# Editing a nanobody against a Rhizobium DUF6894 protein

The target is a DUF6894 family protein from Rhizobium, possibly a single domain of it, and the binder is a 117-residue nanobody. All structures and binding effects here are computed, not measured.

Target sequence: MSTTRCGRFFFNIRSEQDLIRDYSGSVLPDIETAISAALVGGLQIRPDAGCLRHPQQFEITSEDGKLVAIVPIDY

Starting nanobody: QLQLVESGGGLVQAGGSLRLSCTASGSTLGMGWFRQGPGKEREFVAYIITSGGNTYYADSVKGRFTISRDNAKNTLYLQMNSLKSEDTAVYYCAAIYERGIRIKRVWGKGTRVTVSS

In silico complex, binder last:
């Protein structure tokens, strides 16, 4: 039986000293989709996006605030 | 730990076709292809999620390349049709897997594709 359920995932971006929080989130069918979105999206992040330097990883949280995946940002 | 073995690269005439293969030694959350052309940075080509099989493509290859996966063999394929000289690159298989909540990415050694005019 498939147990896929939609959920809201928050794509927070960690740099060396700061965390840019995603306060809106995105509704996605499952965590695997969220991880894939972070992976593909990370390929397009500029080194100085926003106020942060050298973004290092996504920290994906679920609606209850639980950290569910850490996805590295690569070129 | 997780290992990737690529094959299928070679020399082909423009307009021709090639199929790349990549076998993973274990379970993955997803697999994909990246490429690095001469004097260029590595770029995304295509990606497939293991569960559900959703696919993603770079605009430059949509309609010409098809990514697929044989789940029983843990093998990823890239069918490349209507090849152009700008498709010349080293093609790298990539896979992602979980280690706890941390997502790890592993790269293959790459397979060279040369498209001649």

Residues are numbered sequentially along each chain, not by an antibody scheme.

In the starting model, the nanobody's CDR3 loop lies alongside a target strand, where binder Ile101 and Ile103 form backbone hydrogen bonds with target Ile70. Nearby, binder Arg105 makes a salt bridge with target Asp74. The nanobody also covers a target helix: its Phe34 and Phe44 meet the helix at Leu43, its Tyr47 and Ile96 at Leu39, and its Ile49 at Ser36.

Each step edits the parent sequence, meaning the best nanobody so far.

## 1. Ile101Val and Ile103Gly

This step shrinks Ile101, which rests on target Leu67, Val68 and Ile70, and strips the side chain from Ile103, which touches target Ile35, Ile70 and Val71. Predicted affinity decreases relative to the parent sequence, and both edits are dropped.

The variant cannot be placed reliably on the target. Lost hydrophobic surface is a likely cause, though the two effects cannot be separated.

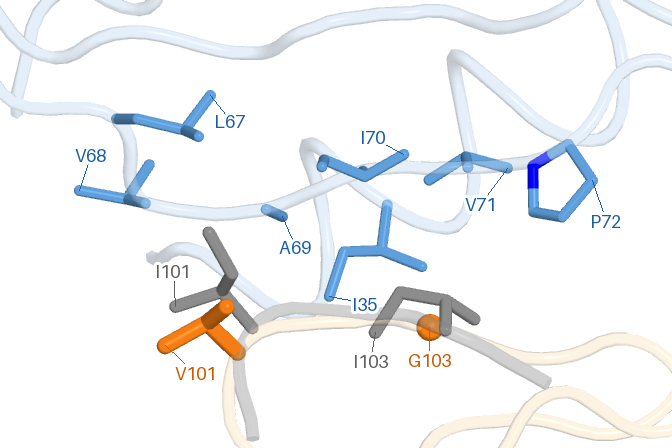
Ile101Val and Ile103Gly beside target Ile35 and Leu67 through Pro72, with old side chains gray, new ones orange and target residues blue. The close-ups each come from a single predicted structure, whose polar contacts are dashed; the discussion ignores those that don't recur across predictions.

## 2. Ile101Leu

Ile101Leu moves the branch point of the side chain lying on target Leu67, Val68 and Ile70. The variant is predicted to keep about the same affinity, so the parent sequence stands.

Leucine retains the contacts with target Leu67 and Val68 and the backbone hydrogen bond, but no longer packs against target Ile70. A similarly sized aliphatic residue seems to suffice.

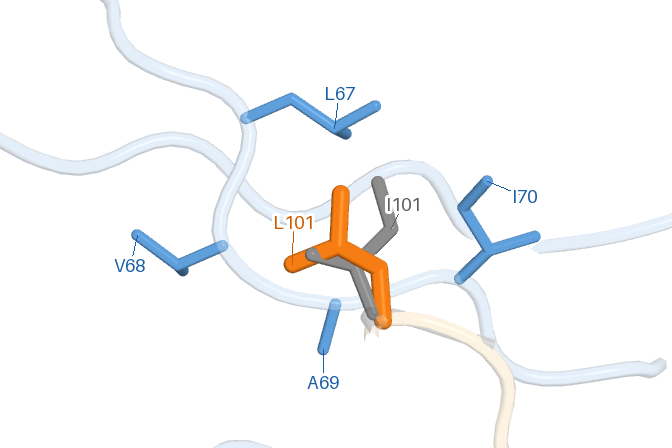
Ile101Leu beside target Leu67, Val68, Ala69 and Ile70.

## 3. Arg99Glu

Arg99Glu reverses the charge of a CDR3 residue with no lasting target contact. With this edit, the complex is expected to be more stable, and Glu99 joins the parent sequence.

The glutamate finds no regular partner either, so contacts do not explain the gain.

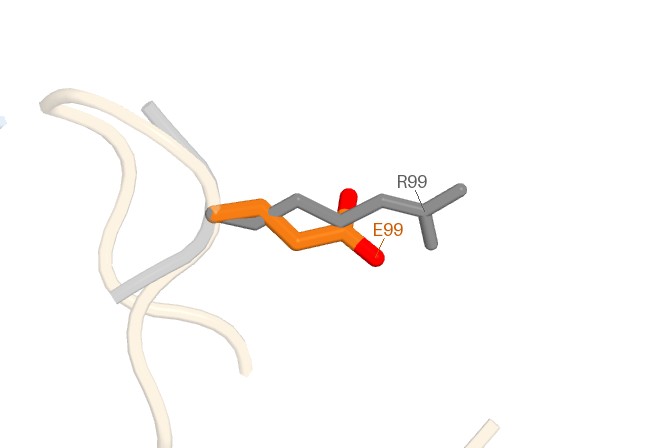
Arg99Glu, with no target residue close enough to draw.

## 4. Ile101Pro and Ile103Phe

The two isoleucines that hydrogen-bond to target Ile70 become proline and phenylalanine. Modelled affinity falls far below that of the parent sequence, and the pair is discarded.

No dependable binding arrangement emerges. Proline lacks the amide hydrogen used in strand pairing, and phenylalanine may crowd target Ile35 and Val71, so either could be responsible.

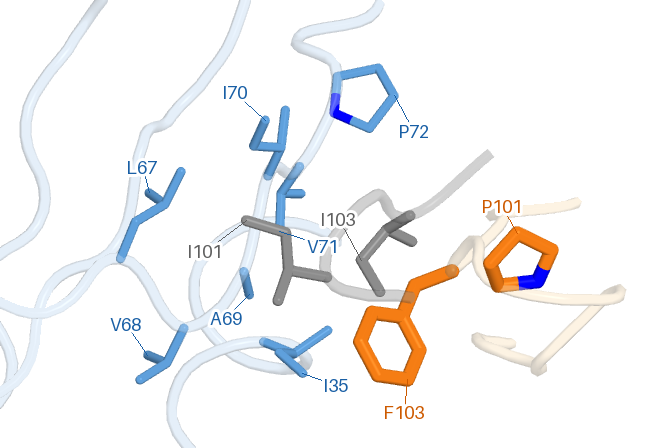
Ile101Pro and Ile103Phe beside target Ile35 and Leu67 through Pro72.

## 5. Tyr56Gly

Tyr56Gly removes a ring that, in the current parent sequence, leans on target Val40. The variant loses predicted affinity, so Tyr56 stays.

Its position on the target becomes uncertain. Glycine may both uncover the valine and loosen the binder's backbone.

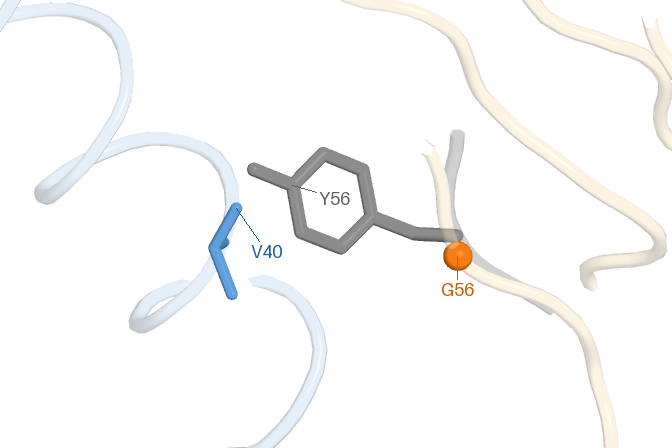
Tyr56Gly beside target Val40.

## 6. Arg105Ala

Arg105Ala cuts the salt-bridge partner of target Asp74 back to a methyl group. The resulting complex is predicted to be far less stable, and the edit is rejected.

The model settles on no clear placement, plausibly because alanine cannot pair with the aspartate.

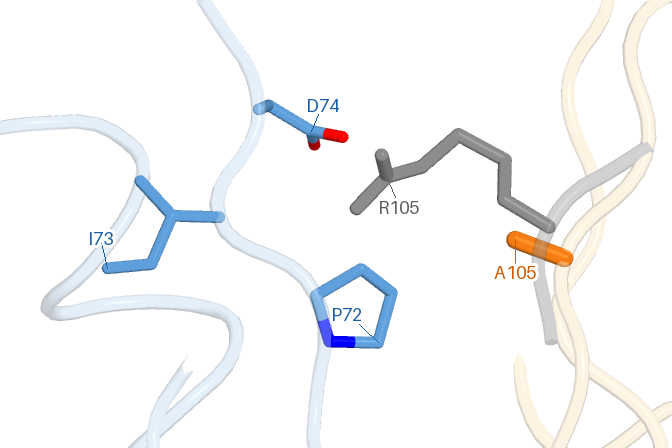
Arg105Ala, laid onto the earlier design's pose, beside target Pro72, Ile73 and Asp74.

## 7. Arg105Ser

Arg105Ser offers target Asp74 a small hydroxyl side chain in place of the arginine. Computed affinity drops steeply against the parent sequence, which is retained.

Again the binding geometry is unresolved. Polarity alone seems insufficient without arginine's charge or reach.

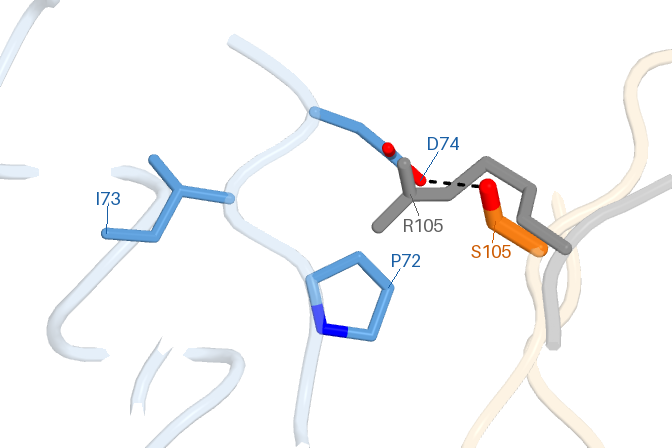
Arg105Ser beside target Pro72, Ile73 and Asp74.

## 8. Arg105Phe

Arg105Phe replaces the same partner of target Asp74 with a large, neutral ring. This variant is predicted to lose much of its affinity and is set aside.

It yields no trustworthy contacts. With small, polar and bulky neutral residues all faring poorly, positive charge looks like the missing ingredient.

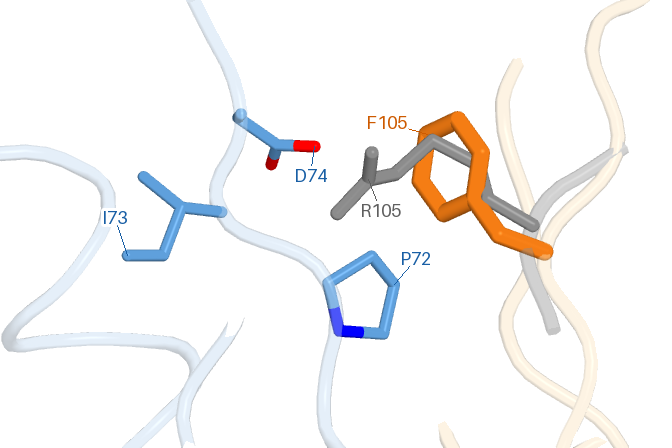
Arg105Phe, laid onto the earlier design's pose, beside target Pro72, Ile73 and Asp74.

## 9. Ile101Tyr

Ile101Tyr puts an aromatic ring where isoleucine meets target Leu67, Val68 and Ile70. The complex is expected to be much less stable, so Ile101 remains.

The variant has no well-defined fit. Since leucine is tolerated, tyrosine may be too large or rigid for this spot.

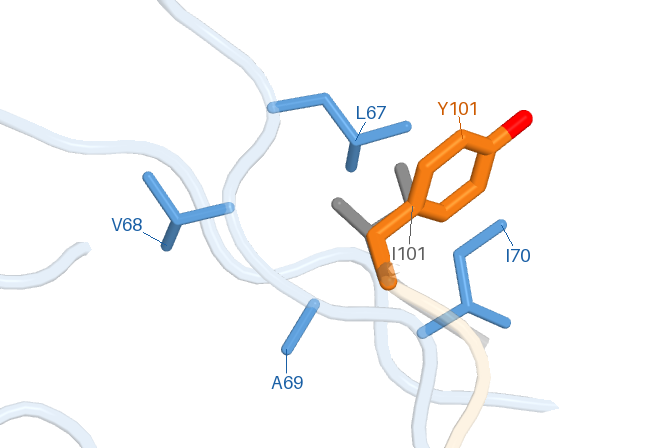
Ile101Tyr beside target Leu67, Val68, Ala69 and Ile70.

## 10. Ile103Thr

Ile103Thr places a smaller, polar residue where isoleucine touches target Ile35, Ile70 and Val71. Predicted affinity decreases sharply from that of the parent sequence, and the edit is dropped.

The new contacts cannot be read with confidence. Threonine keeps the branching that suits a strand, which suggests that hydrophobic bulk is what matters here.

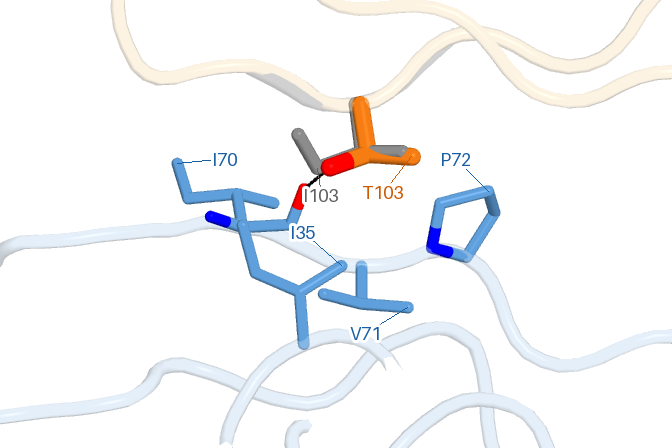
Ile103Thr beside target Ile35, Ile70, Val71 and Pro72.

## 11. Ile101Trp

Ile101Trp brings the largest side chain to isoleucine's place on target Leu67, Val68 and Ile70. The variant suffers a large loss of modelled affinity and is not kept.

No convincing complex forms in the model. As with tyrosine, a big ring may prevent the two backbones from pairing.

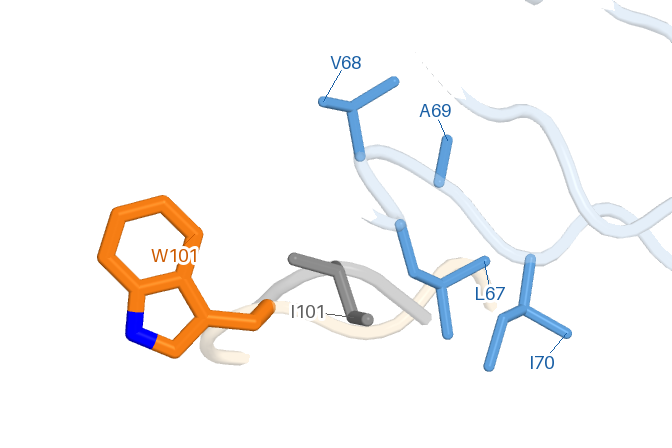
Ile101Trp, laid onto the earlier design's pose, beside target Leu67 through Ile70.

## 12. Gly52Ser

Gly52Ser adds a small side chain at a CDR2 position with no persistent target contact. The complex is predicted to be about as stable as before, and the parent sequence is unchanged.

Serine does not engage the target either, which probably explains the indifference.

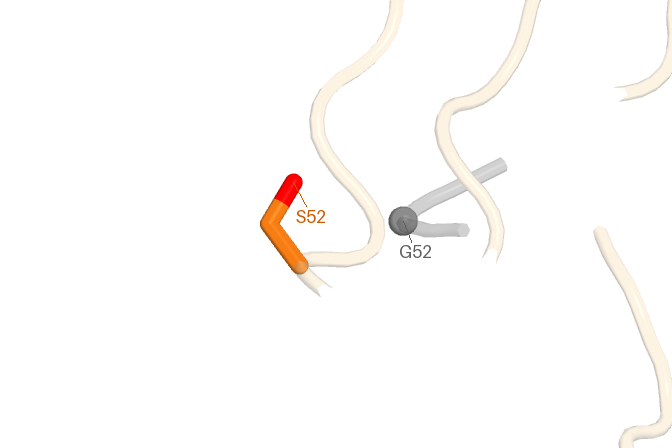
Gly52Ser, with no target residue close enough to draw.

## 13. Ile96Phe and Glu98Arg

Ile96Phe enlarges a residue touching target Leu39, while Glu98Arg flips the charge of one with no consistent contact. Predicted affinity increases, and both edits enter the parent sequence.

Phe96 still sits against target Leu39, and Arg98 gains a hydrogen bond to the backbone of target Val68. The new bond or altered packing could help, but neither edit is tested alone.

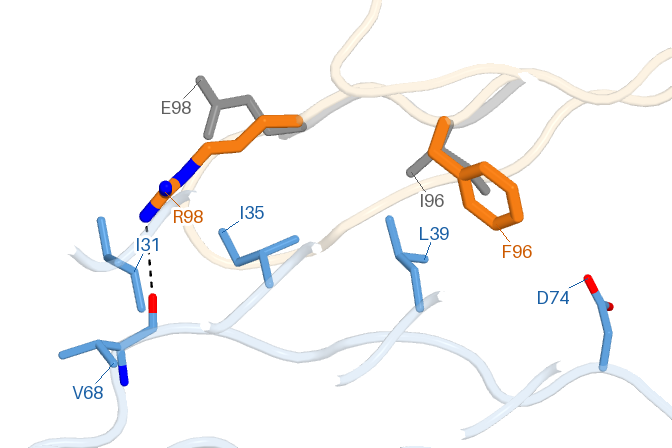
Ile96Phe and Glu98Arg with target Ile31, Ile35, Leu39, Val68 and Asp74.

## 14. Arg105Lys

Arg105Lys changes the basic residue that lies against target Asp74 and pairs with its charge. The variant roughly keeps its predicted affinity, so Arg105 stays.

Lysine preserves the salt bridge, although the packing against that aspartate goes, as does binder Tyr47's contact with target Leu39. Set beside the neutral replacements, this supports charge as the main requirement.

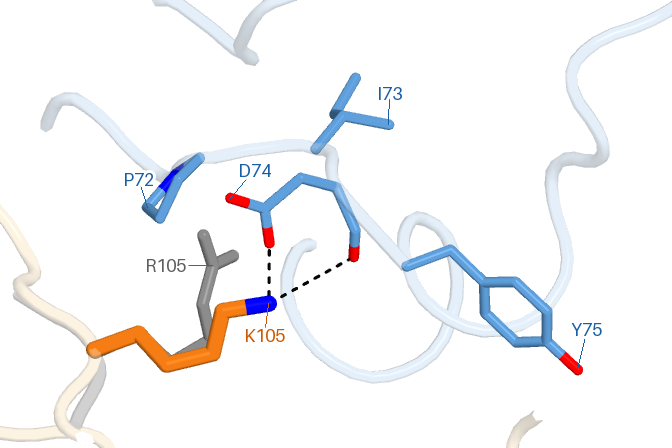
Arg105Lys beside target Pro72, Ile73, Asp74 and Tyr75.

## 15. Lys104Arg

Lys104Arg swaps one positive residue for another at a site with no sustained target contact. The complex is expected to become more stable, and Arg104 is carried forward.

The arginine has no steady partner itself, but binder Phe34 and Trp107 now touch target Tyr75, and binder Phe96 reaches target Pro72. The benefit may be indirect, through a shift in how the loop sits.

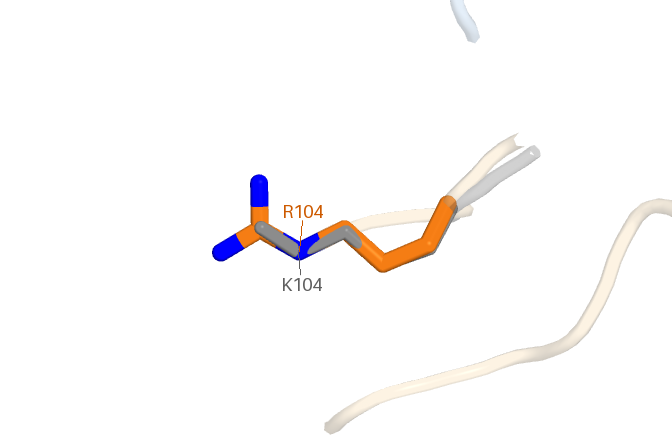
Lys104Arg, with no target residue close enough to draw.

## 16. Tyr47Trp

Tyr47Trp enlarges a ring that now rests on target Val40 and Leu43. Computed affinity decreases relative to the parent sequence, so Tyr47 is retained.

Tryptophan keeps the contact with target Val40 but loses Leu43. The wider ring apparently fits this helix face less well.

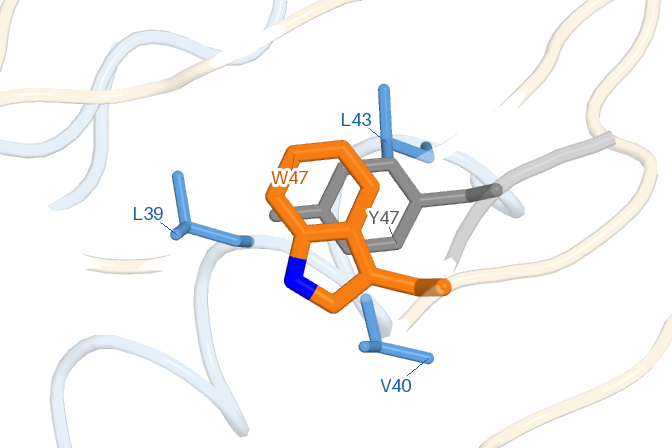
Tyr47Trp beside target Leu39, Val40 and Leu43.

## 17. Phe96Asp

Phe96Asp replaces a ring touching target Leu39 and Pro72 with a short acidic side chain. The variant gains predicted affinity and becomes the parent sequence.

Asp96 contacts only target Leu39. Binder Phe44 picks up target Tyr75, binder Ile49 takes over from Tyr47 on target Val40, and binder Arg105 loses a hydrogen bond to the backbone of target Asp74. A charge beside leucine is not obviously favorable, and these mixed changes do not clearly explain the gain.

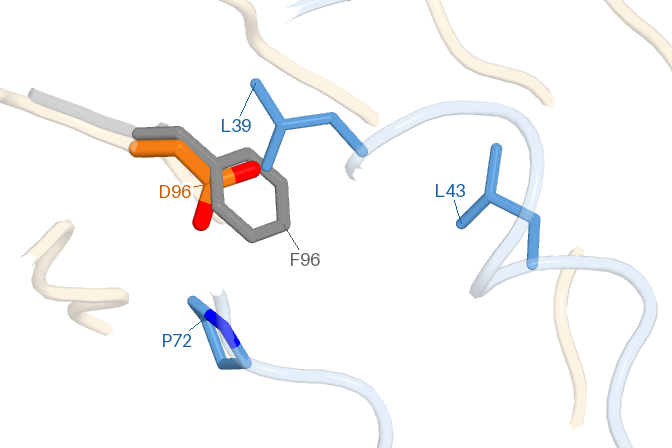
Phe96Asp beside target Leu39, Leu43 and Pro72.

## 18. Leu29Trp

Leu29Trp enlarges a CDR1 residue that only grazes target Ile35 and Leu39. The modelled complex is about as stable as before, and the edit is not adopted.

Tryptophan lies against target Glu32, Ile35 and Leu39 and hydrogen-bonds to target Ser36. Binder Arg102 adds a hydrogen bond to target Gln57, and binder Ile103 reaches target Leu39. The cost of accommodating the ring may offset these extra contacts.

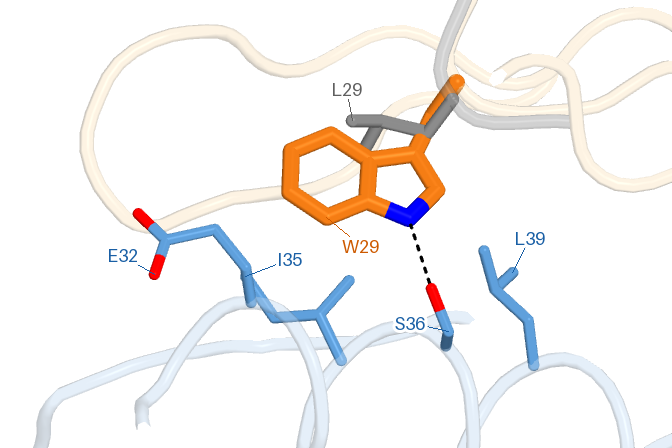
Leu29Trp beside target Glu32, Ile35, Ser36 and Leu39.

## The final design

The best design comes from step 17 and differs from the start by Ile96Asp, Glu98Arg, Arg99Glu and Lys104Arg.

Final nanobody: QLQLVESGGGLVQAGGSLRLSCTASGSTLGMGWFRQGPGKEREFVAYIITSGGNTYYADSVKGRFTISRDNAKNTLYLQMNSLKSEDTAVYYCAADYREGIRIRRVWGKGTRVTVSS

It is predicted to bind far better than the starting nanobody, with a confidently modelled interface. In this model, binder Arg98 forms a salt bridge with target Glu32, while binder Arg105 shows no steady contact.

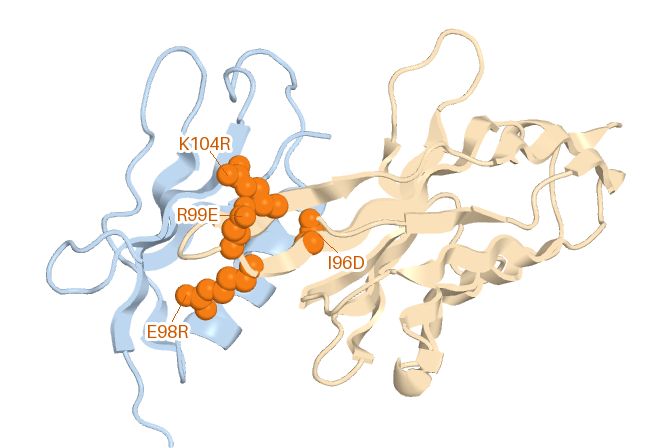
The whole final complex, with the target pale blue, the binder pale orange and side chains that differ from the start as orange spheres.

## What this target wants

The predictions favor a binder loop that pairs its backbone with target Ile70 and presents medium-sized aliphatic side chains: isoleucine or leucine at 101, and isoleucine at 103. They disfavor large aromatics at 101 and the smaller, polar threonine at 103. At binder position 105 they favor arginine or lysine over every neutral residue tried, even though the salt bridge to target Asp74 is absent from the final model.

On the target helix, the favored design covers Val40 and Leu43 with binder aromatics, namely Phe34, Phe44, Tyr47 and Tyr56. Removing the ring at 56 or enlarging it at 47 lowers predicted affinity. Target Tyr75 offers a further patch, met by binder Phe34, Arg42, Phe44 and Trp107.

Around these anchors, the predictions favor binder Asp96, Glu99 and Arg104, along with Arg98, whose own contribution is not isolated. All the predicted gains come from this stretch of CDR3, with the strand-pairing isoleucines and the positive charge at 105 left in place.